# Recognizing a helical surface on a DUF1492 protein

A surface that is basic at one end, polar in the middle, and both hydrophobic and acidic at the other asks a binder to match several chemistries at once. A DUF1492 domain-containing protein from Ruminococcus poses this problem to a 77-residue minibinder. All structures and binding effects described here are computed, not measured.

Target sequence: MTGKEFLWQYIMIDRKIRSVKLQLDSMTEVAKENAMSSVFQNEITDLKNELKNLILESAAVKRCILDRIQMIENDERRQILIKRYLDNKTVVTISKEMFMTYQGIYYHLEIGEKEIEKLI

Starting binder: SRAVEIIIALKMVSRIVEEDDSEDADKLAEYVRSELKKGISFEEFAASVRGIKGVDQSIIEKYLREAEEELKAAAAS

Predicted structure:
Amino acid sequence: MTGKEFLWQYIMIDRKIRSVKLQLDSMTEVAKENAMSSVFQNEITDLKNELKNLILESAAVKRCILDRIQMIENDERRQILIKRYLDNKTVVTISKEMFMTYQGIYYHLEIGEKEIEKLI
Amino acid sequence: SRAVEIIIALKMVSRIVEEDDSEDADKLAEYVRSELKKGISFEEFAASVRGIKGVDQSIIEKYLREAEEELKAAAAS
């Protein structure tokens, strides 16, 4: 597993949570509008359980990634990694918040990803 | 059955939204929810999804093909 793949895990779980929430809400509404709520009850229950498990996993993965990021000595690089991979901010947003060029942000991301790879 | 069509359509949309986190994918999801509430057929759903702009058509075709295969398999059992 590369350092980038390790760091990306939280964003991937967050996307899955968003998709499961959407599926649950949509299925609930469609079933209700078509008077089919009892027909979908098992599927809705399964989605609720999946969502609960994903939320628990998300918290654990976030902690794991944060613990590795905190081992990096460079304060600016730690902040950039957190903003990119835990807060899911774009490079444009990070550039503005850190008062750095895009090139500076990409440099810290590249080096930080390699440092994380040695720590996993 | 209609329930199976709804389940498959909503699974397809959730897979698209998981892969594409853009505002346009969110709008597609809202549109599909509205149309399914109105009782559109799966074929009407498929045509509508193919006509949507702003979402990568390769992603749409991938998951629509998978949904069509799932529906065919469900009908055969």
């Amino acid at each position: 597993m590369t350092g980038k793949e390790f760091l990306w895990q939280y964003i991937m779980i967050d996307r899955k949570i968003r998709s499961v929430k959407l599926q649950l809400d949509s299925m609930t509404e469609v079933a209700k509008e078509n008077a089919m709520s009892s027909v979908f009850q098992n599927e809705i229950t399964d989605l609720k359980n999946e969502l609960k498990n994903l939320i628990l996993e998300s918290a654990a993965v976030k902690r794991c990634i944060l613990d590795r990021i905190q081992m990096i000595e460079n304060d600016e690089r730690r902040q950039i990694l957190i903003k990119r991979y835990l807060d899911n901010k774009t490079v444009v947003t990070i550039s503005k918040e850190m008062f750095m060029t895009y090139q500076g942000i990409y440099y810290h991301l590249e080096i930080g990803e390699k440092e994380i790879e040695k720590l996993i | 059955s209609r329930a199976v069509e709804i389940i498959i359509a909503l699974k397809m949309v959730s897979r698209i939204v998981e892969e594409d986190d853009s505002e346009d994918a969110d709008k597609l999801a809202e549109y599909v929810r509205s149309e399914l509430k109105k009782g559109i057929s799966f074929e009407e759903f498929a045509a509508s999804v193919r006509g949507i702009k702003g979402v990568d058509q390769s992603i749409i075709e991938k998951y629509l093909r998978e949904a069509e295969e799932e529906l065919k398999a469900a009908a055969a059992s």

The binder's first helix runs from target Phe40, past Gln23 and Ser19, to Arg15. Its second helix faces the target from Arg18 to Glu33. Each mutant is made from the running best, initially this starting design.

## V13A+D26L

If V13A+D26L is introduced, the predicted verdict for binding is severe impairment. In the first helix, Val13 grazes target Leu22; in the second, Asp26 forms a salt bridge with target Arg18. The mutant cannot be placed reliably. Losing the charge pair is a plausible cause, though neither mutation is isolated.

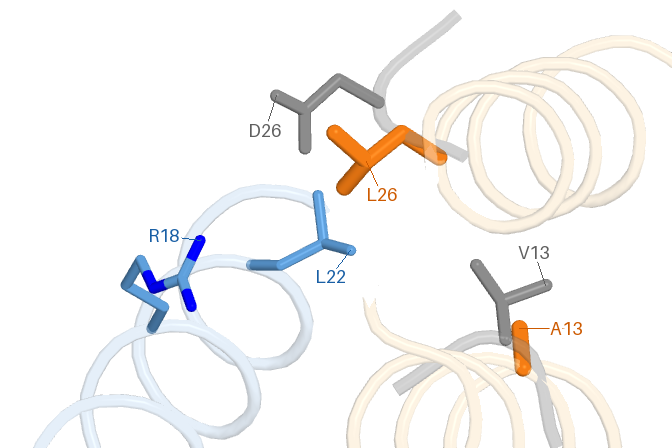
V13A+D26L beside target Arg18 and Leu22, with old side chains gray, new ones orange and target residues blue. Each close-up shows one of several predicted models, with close polar atoms joined by dashes; only those that persist from model to model count as bonds in the text.

## A3K+D26R+L71Y

Compared with the running best, the binder carrying A3K+D26R+L71Y shows a large loss of predicted affinity. Ala3, early in the first helix, rests against target Phe40, while fourth-helix Leu71 has no lasting target contact. No dependable complex emerges. Reversing the charge of binder Asp26 may repel target Arg18.

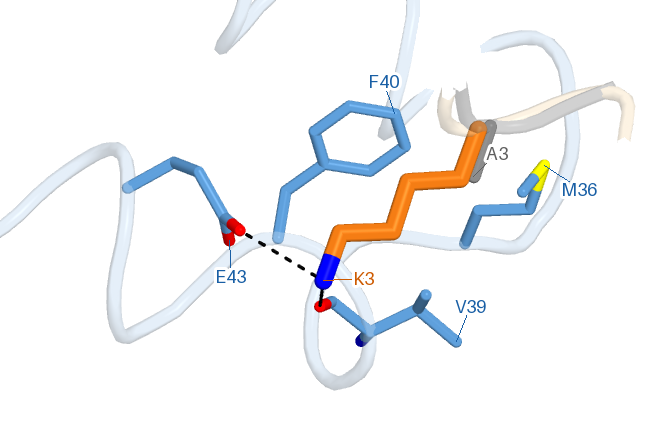
A3K with target Met36, Val39, Phe40 and Glu43.

## A3S+I6L+L36V

Swap in A3S+I6L+L36V and the design ends up a far weaker binder in the model. Ala3, Ile6 and second-helix Leu36 together cover target Val30 and Phe40. The mutant's placement is uncertain, suggesting that this hydrophobic patch is sensitive to modest changes in shape or polarity.

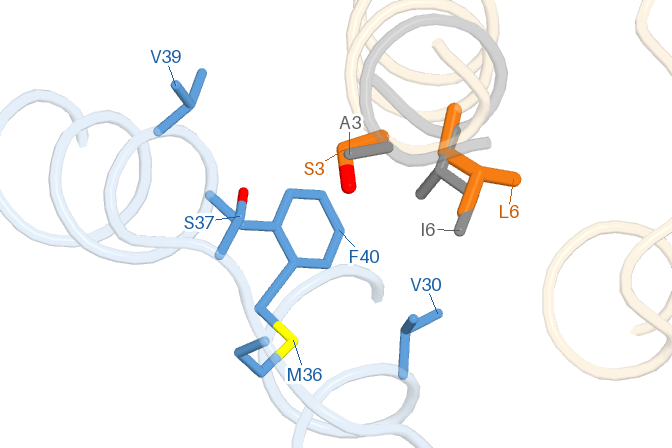
A3S+I6L with target Val30, Met36, Ser37, Val39 and Phe40.

## S14N

With S14N, the computed verdict is severe impairment. Ser14, on the first helix, fits against target Ser19 and Gln23 and hydrogen-bonds to the latter. Asparagine yields no credible binding mode, perhaps because its larger amide cannot fit between the helices.

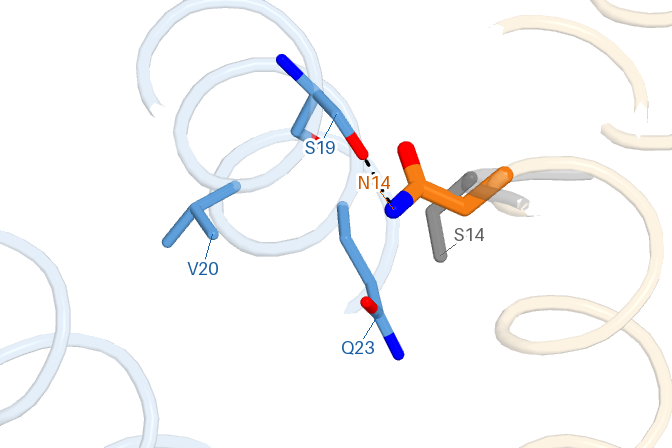
S14N with target Ser19, Val20 and Gln23.

## V17W

Relative to the running best, V17W shows a large loss of predicted affinity. First-helix Val17 touches target Leu22 and makes a backbone hydrogen bond to target Arg18. The mutant finds no reliable position, probably because the indole is too bulky.

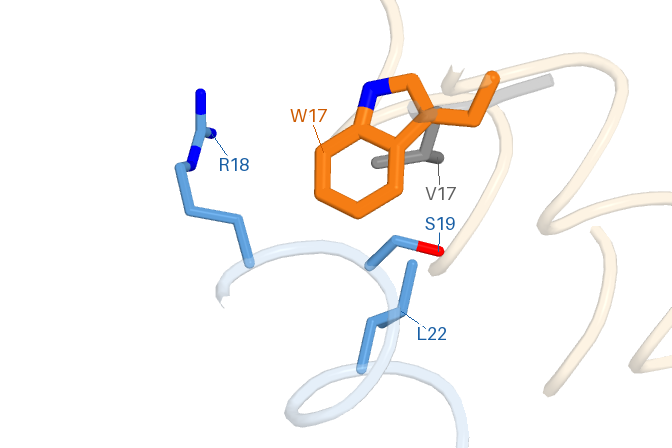
V17W with target Arg18, Ser19 and Leu22.

## S14A

Swap in S14A and the binder is predicted to end up weaker. Alanine still touches target Gln23 and makes a backbone hydrogen bond to Ser19, but the hydrogen bond to Gln23 disappears. So does the backbone bond between binder Val17 and target Arg18. These losses apparently outweigh a new salt bridge from binder Asp21 to target Arg18.

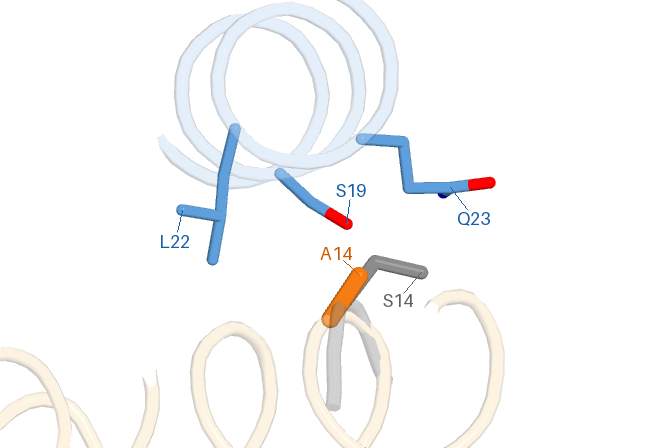
S14A with target Ser19, Leu22 and Gln23.

## K11R+S14G

If K11R+S14G is introduced, the predicted verdict is improvement. First-helix Lys11 only brushes target Gln23 and Glu43, whereas arginine forms a salt bridge with Glu43. Gly14 makes a backbone hydrogen bond to target Ser19, and binder Ile7 reaches target Val39. The charge pair, a closer approach, or both may contribute. This mutant becomes the running best.

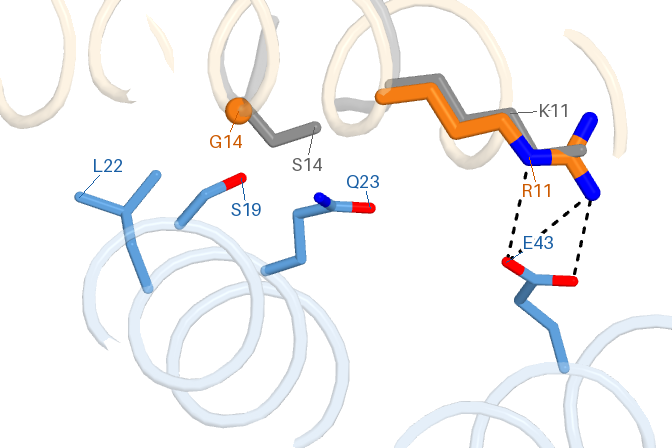
K11R+S14G with target Ser19, Leu22, Gln23 and Glu43.

## E18G

Against the new running best, E18G shows a loss of computed affinity. Glu18, late in the first helix, lies against target Arg15 and Lys16. Glycine scarcely reaches the target and may also loosen the helix.

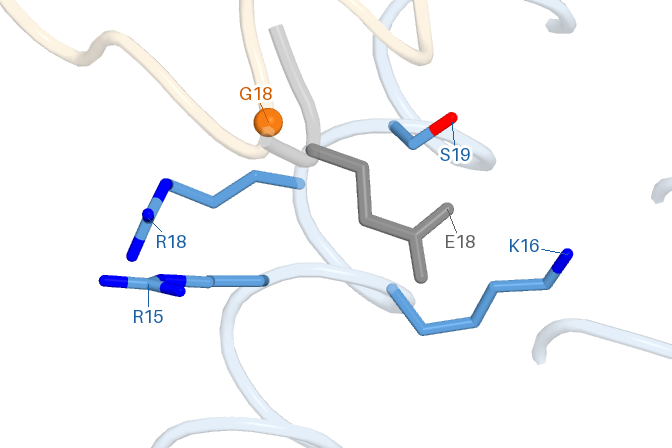
E18G with target Arg15, Lys16, Arg18 and Ser19.

## A3T+D21E+R33H

Swap in A3T+D21E+R33H and modelled binding ends up far weaker. Thr3 meets target Phe40, and loop residue Glu21 preserves aspartate's salt bridge to target Arg15. On the second helix, His33 lacks arginine's hydrogen bond to target Ser26, and Lys37 switches from target Glu29 to Glu33. These second-helix changes may explain the loss, but no mutation is isolated.

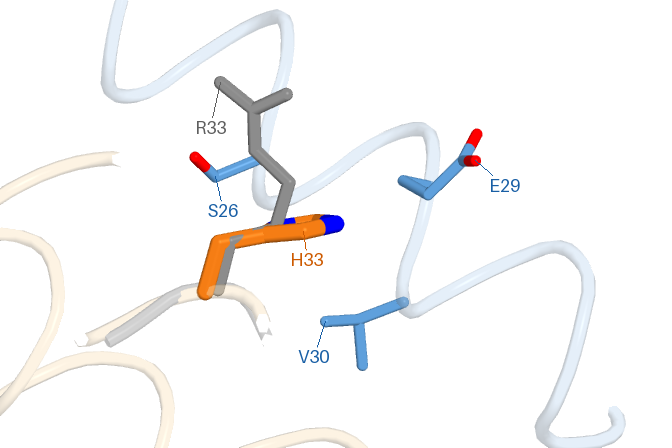
R33H with target Ser26, Glu29 and Val30.

## L10I

With L10I, the computed verdict is improvement. Midway along the first helix, Leu10 contacts target Ser26 and Met27. Isoleucine keeps both and adds Gln23, suggesting that branching nearer the backbone fits this surface better. L10I is carried forward.

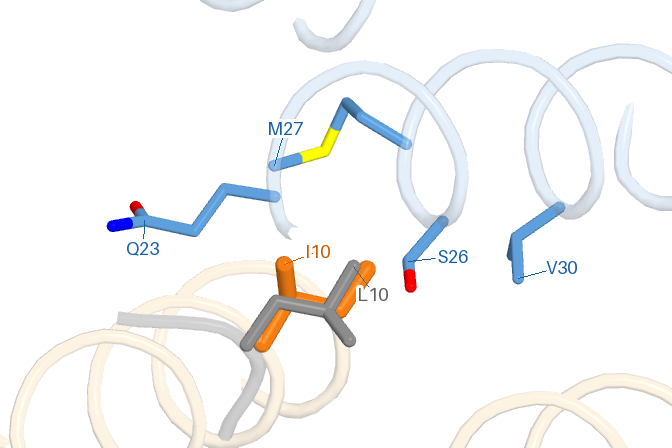
L10I with target Gln23, Ser26, Met27 and Val30.

## E18W+R33S

Compared with the running best, E18W+R33S shows a loss of predicted affinity. Tryptophan retains glutamate's contacts with target Arg15 and Lys16 and adds Met12. Serine, however, gives up arginine's hydrogen bond to target Ser26 and most of its packing, which may cost more than tryptophan offers.

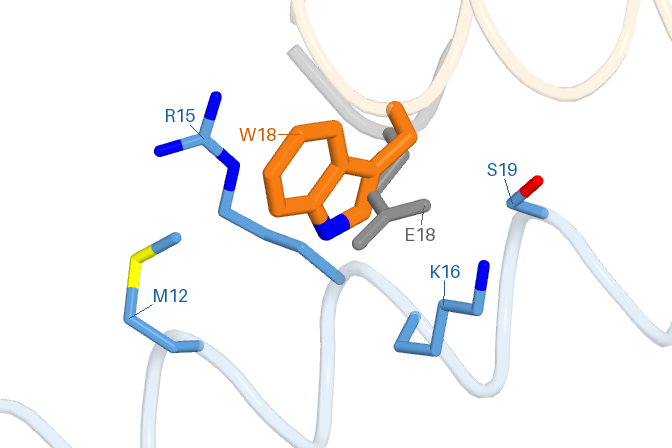
E18W with target Met12, Arg15, Lys16 and Ser19.

## I10L+R11K+D26L

Swap in I10L+R11K+D26L and the binder is expected to end up weaker. Lys11 still pairs with target Glu43, but Leu10 loses target Gln23 and Leu26 cannot pair with target Arg18. Both losses plausibly contribute.

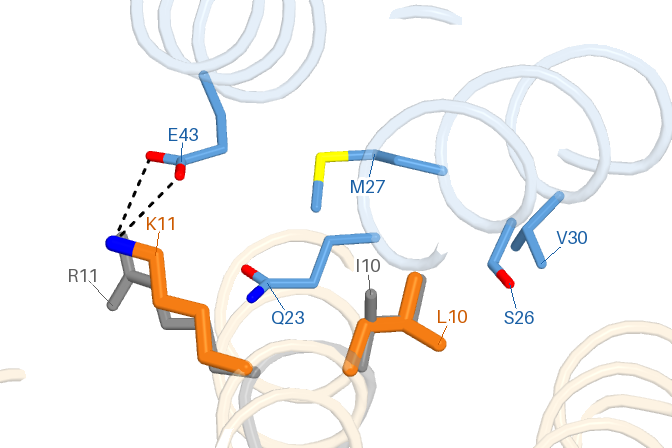
I10L+R11K with target Gln23, Ser26, Met27, Val30 and Glu43.

## E18L+G39L+Q57K

If E18L+G39L+Q57K is introduced, the predicted verdict is improvement. Like glutamate, Leu18 rests on target Arg15 and Lys16, whose aliphatic stems may suit it. Binder positions 39, in a loop, and 57, in the fourth helix, make no persistent target contact before or after. The contacts do not clearly explain the gain. All three mutations are carried forward.

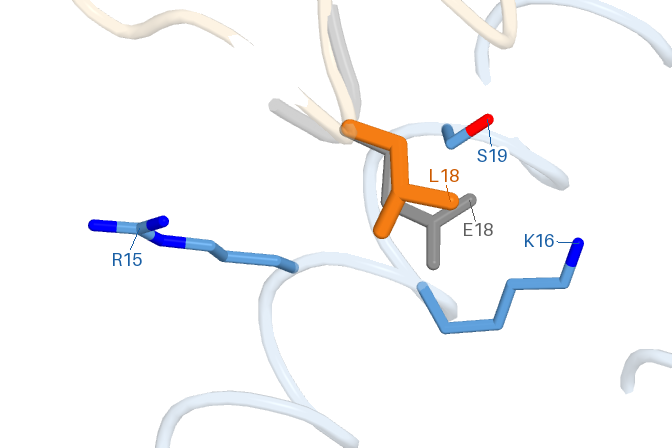
E18L with target Arg15, Lys16 and Ser19.

## V13S+G14H+L18E

Relative to the running best, V13S+G14H+L18E shows a large loss of computed affinity. No trustworthy complex results. Histidine may crowd target Ser19 where glycine fits, serine may weaken valine's packing against target Leu22, and glutamate restores a charge beside target Arg15 and Lys16.

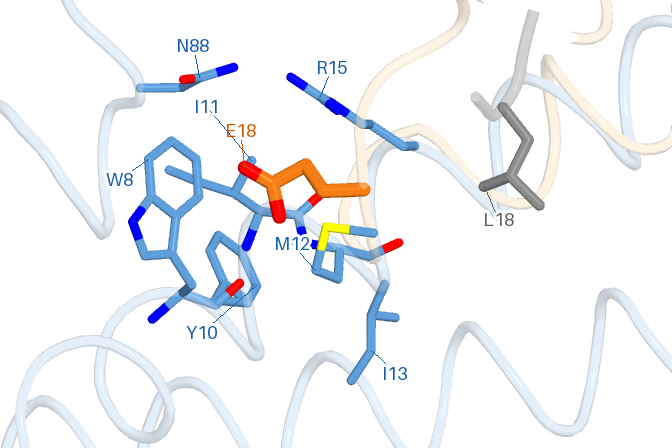
L18E, with the mutant laid onto the earlier design's pose, and target Trp8, Tyr10, Ile11, Met12, Ile13, Arg15 and Asn88.

## L36A+K37R

Swap in L36A+K37R and the design is predicted to bind much like the running best. Alanine loses leucine's faint contacts with target Ser26 and Val30. Where Lys37 simply touches target Glu33, arginine forms salt bridges with Glu29 and Glu33. The effects may cancel or both be small, and neither mutation is kept.

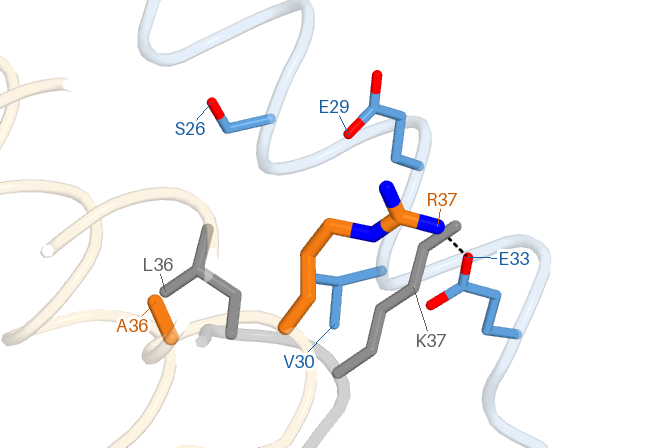
L36A+K37R with target Ser26, Glu29, Val30 and Glu33.

## I10W+V13A+R33I

With I10W+V13A+R33I, the computed verdict is severe impairment. The three original residues cover the site's center, from target Leu22 to Met27, and the mutant has no convincing placement. Tryptophan may overfill this space, alanine may leave a gap, and isoleucine's side chain cannot hydrogen-bond to target Ser26.

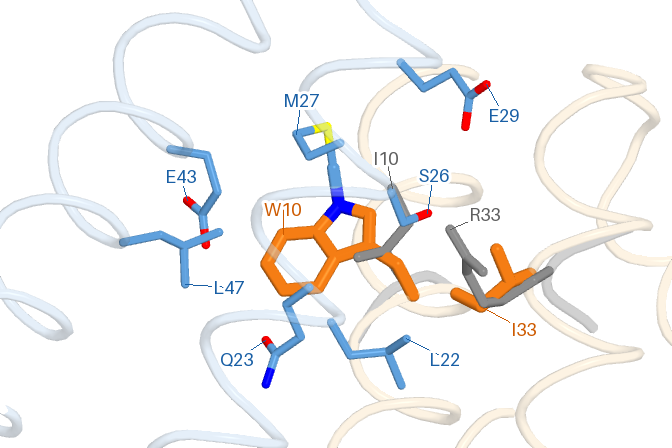
I10W+R33I with target Leu22, Gln23, Ser26, Met27, Glu29, Glu43 and Leu47.

## I6F+K37Y

Compared with the running best, I6F+K37Y shows a loss of predicted affinity. Phenylalanine keeps isoleucine's contacts with target Val30 and Phe40, but binder Ala3 loses Phe40, perhaps through crowding. Tyrosine also gives up lysine's contact with target Glu33. Either change could be responsible.

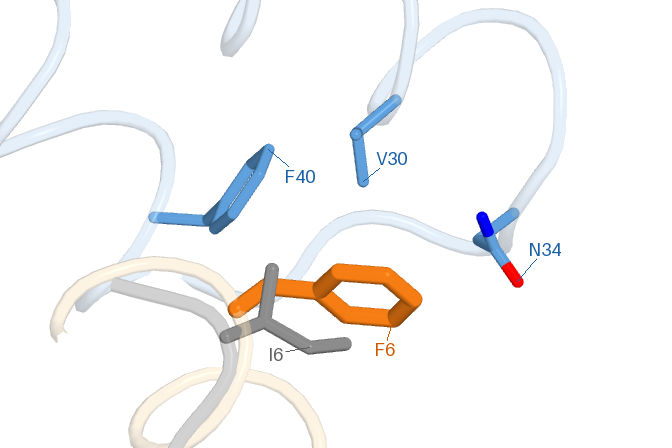
I6F with target Val30, Asn34 and Phe40.

## The resulting design

The overall best carries L10I+K11R+S14G+E18L+G39L+Q57K. It is predicted to bind far better than the starting design, through a confidently modelled interface.

Final binder: SRAVEIIIAIRMVGRIVLEDDSEDADKLAEYVRSELKKLISFEEFAASVRGIKGVDKSIIEKYLREAEEELKAAAAS

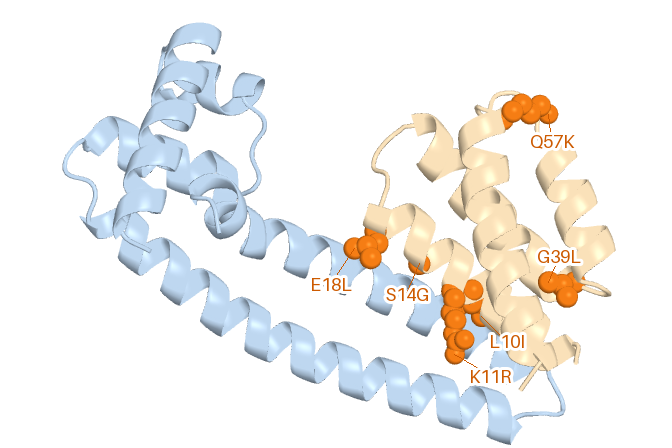
The whole final complex, with the target pale blue, the binder pale orange and side chains that differ from the start as orange spheres.

## What this target wants

The predictions favor a first helix with a closely fitting aliphatic face. Binder Ala3, Ile6 and Ile7 cover the patch around target Phe40, and binder Ile10 spans target Gln23, Ser26 and Met27. Valines at 13 and 17 flank a very small residue at 14, glycine in the best design. Position 18 needs enough side chain to lie against target Arg15 and Lys16, and it need not be acidic.

Around this face, the favored designs keep complementary polar groups: binder Arg11 meets target Glu43, binder Asp21 and Asp26 meet target Arg15 and Arg18, and binder Arg33 hydrogen-bonds to target Ser26. A basic residue at 37 faces target Glu33.

The predictions disfavor added bulk at binder positions 14 and 17, and glycine at 18. Less certainly, because the evidence comes from combined mutations, they also argue against aromatics at 6 and 10 and against replacing Val13, Asp26 or Arg33.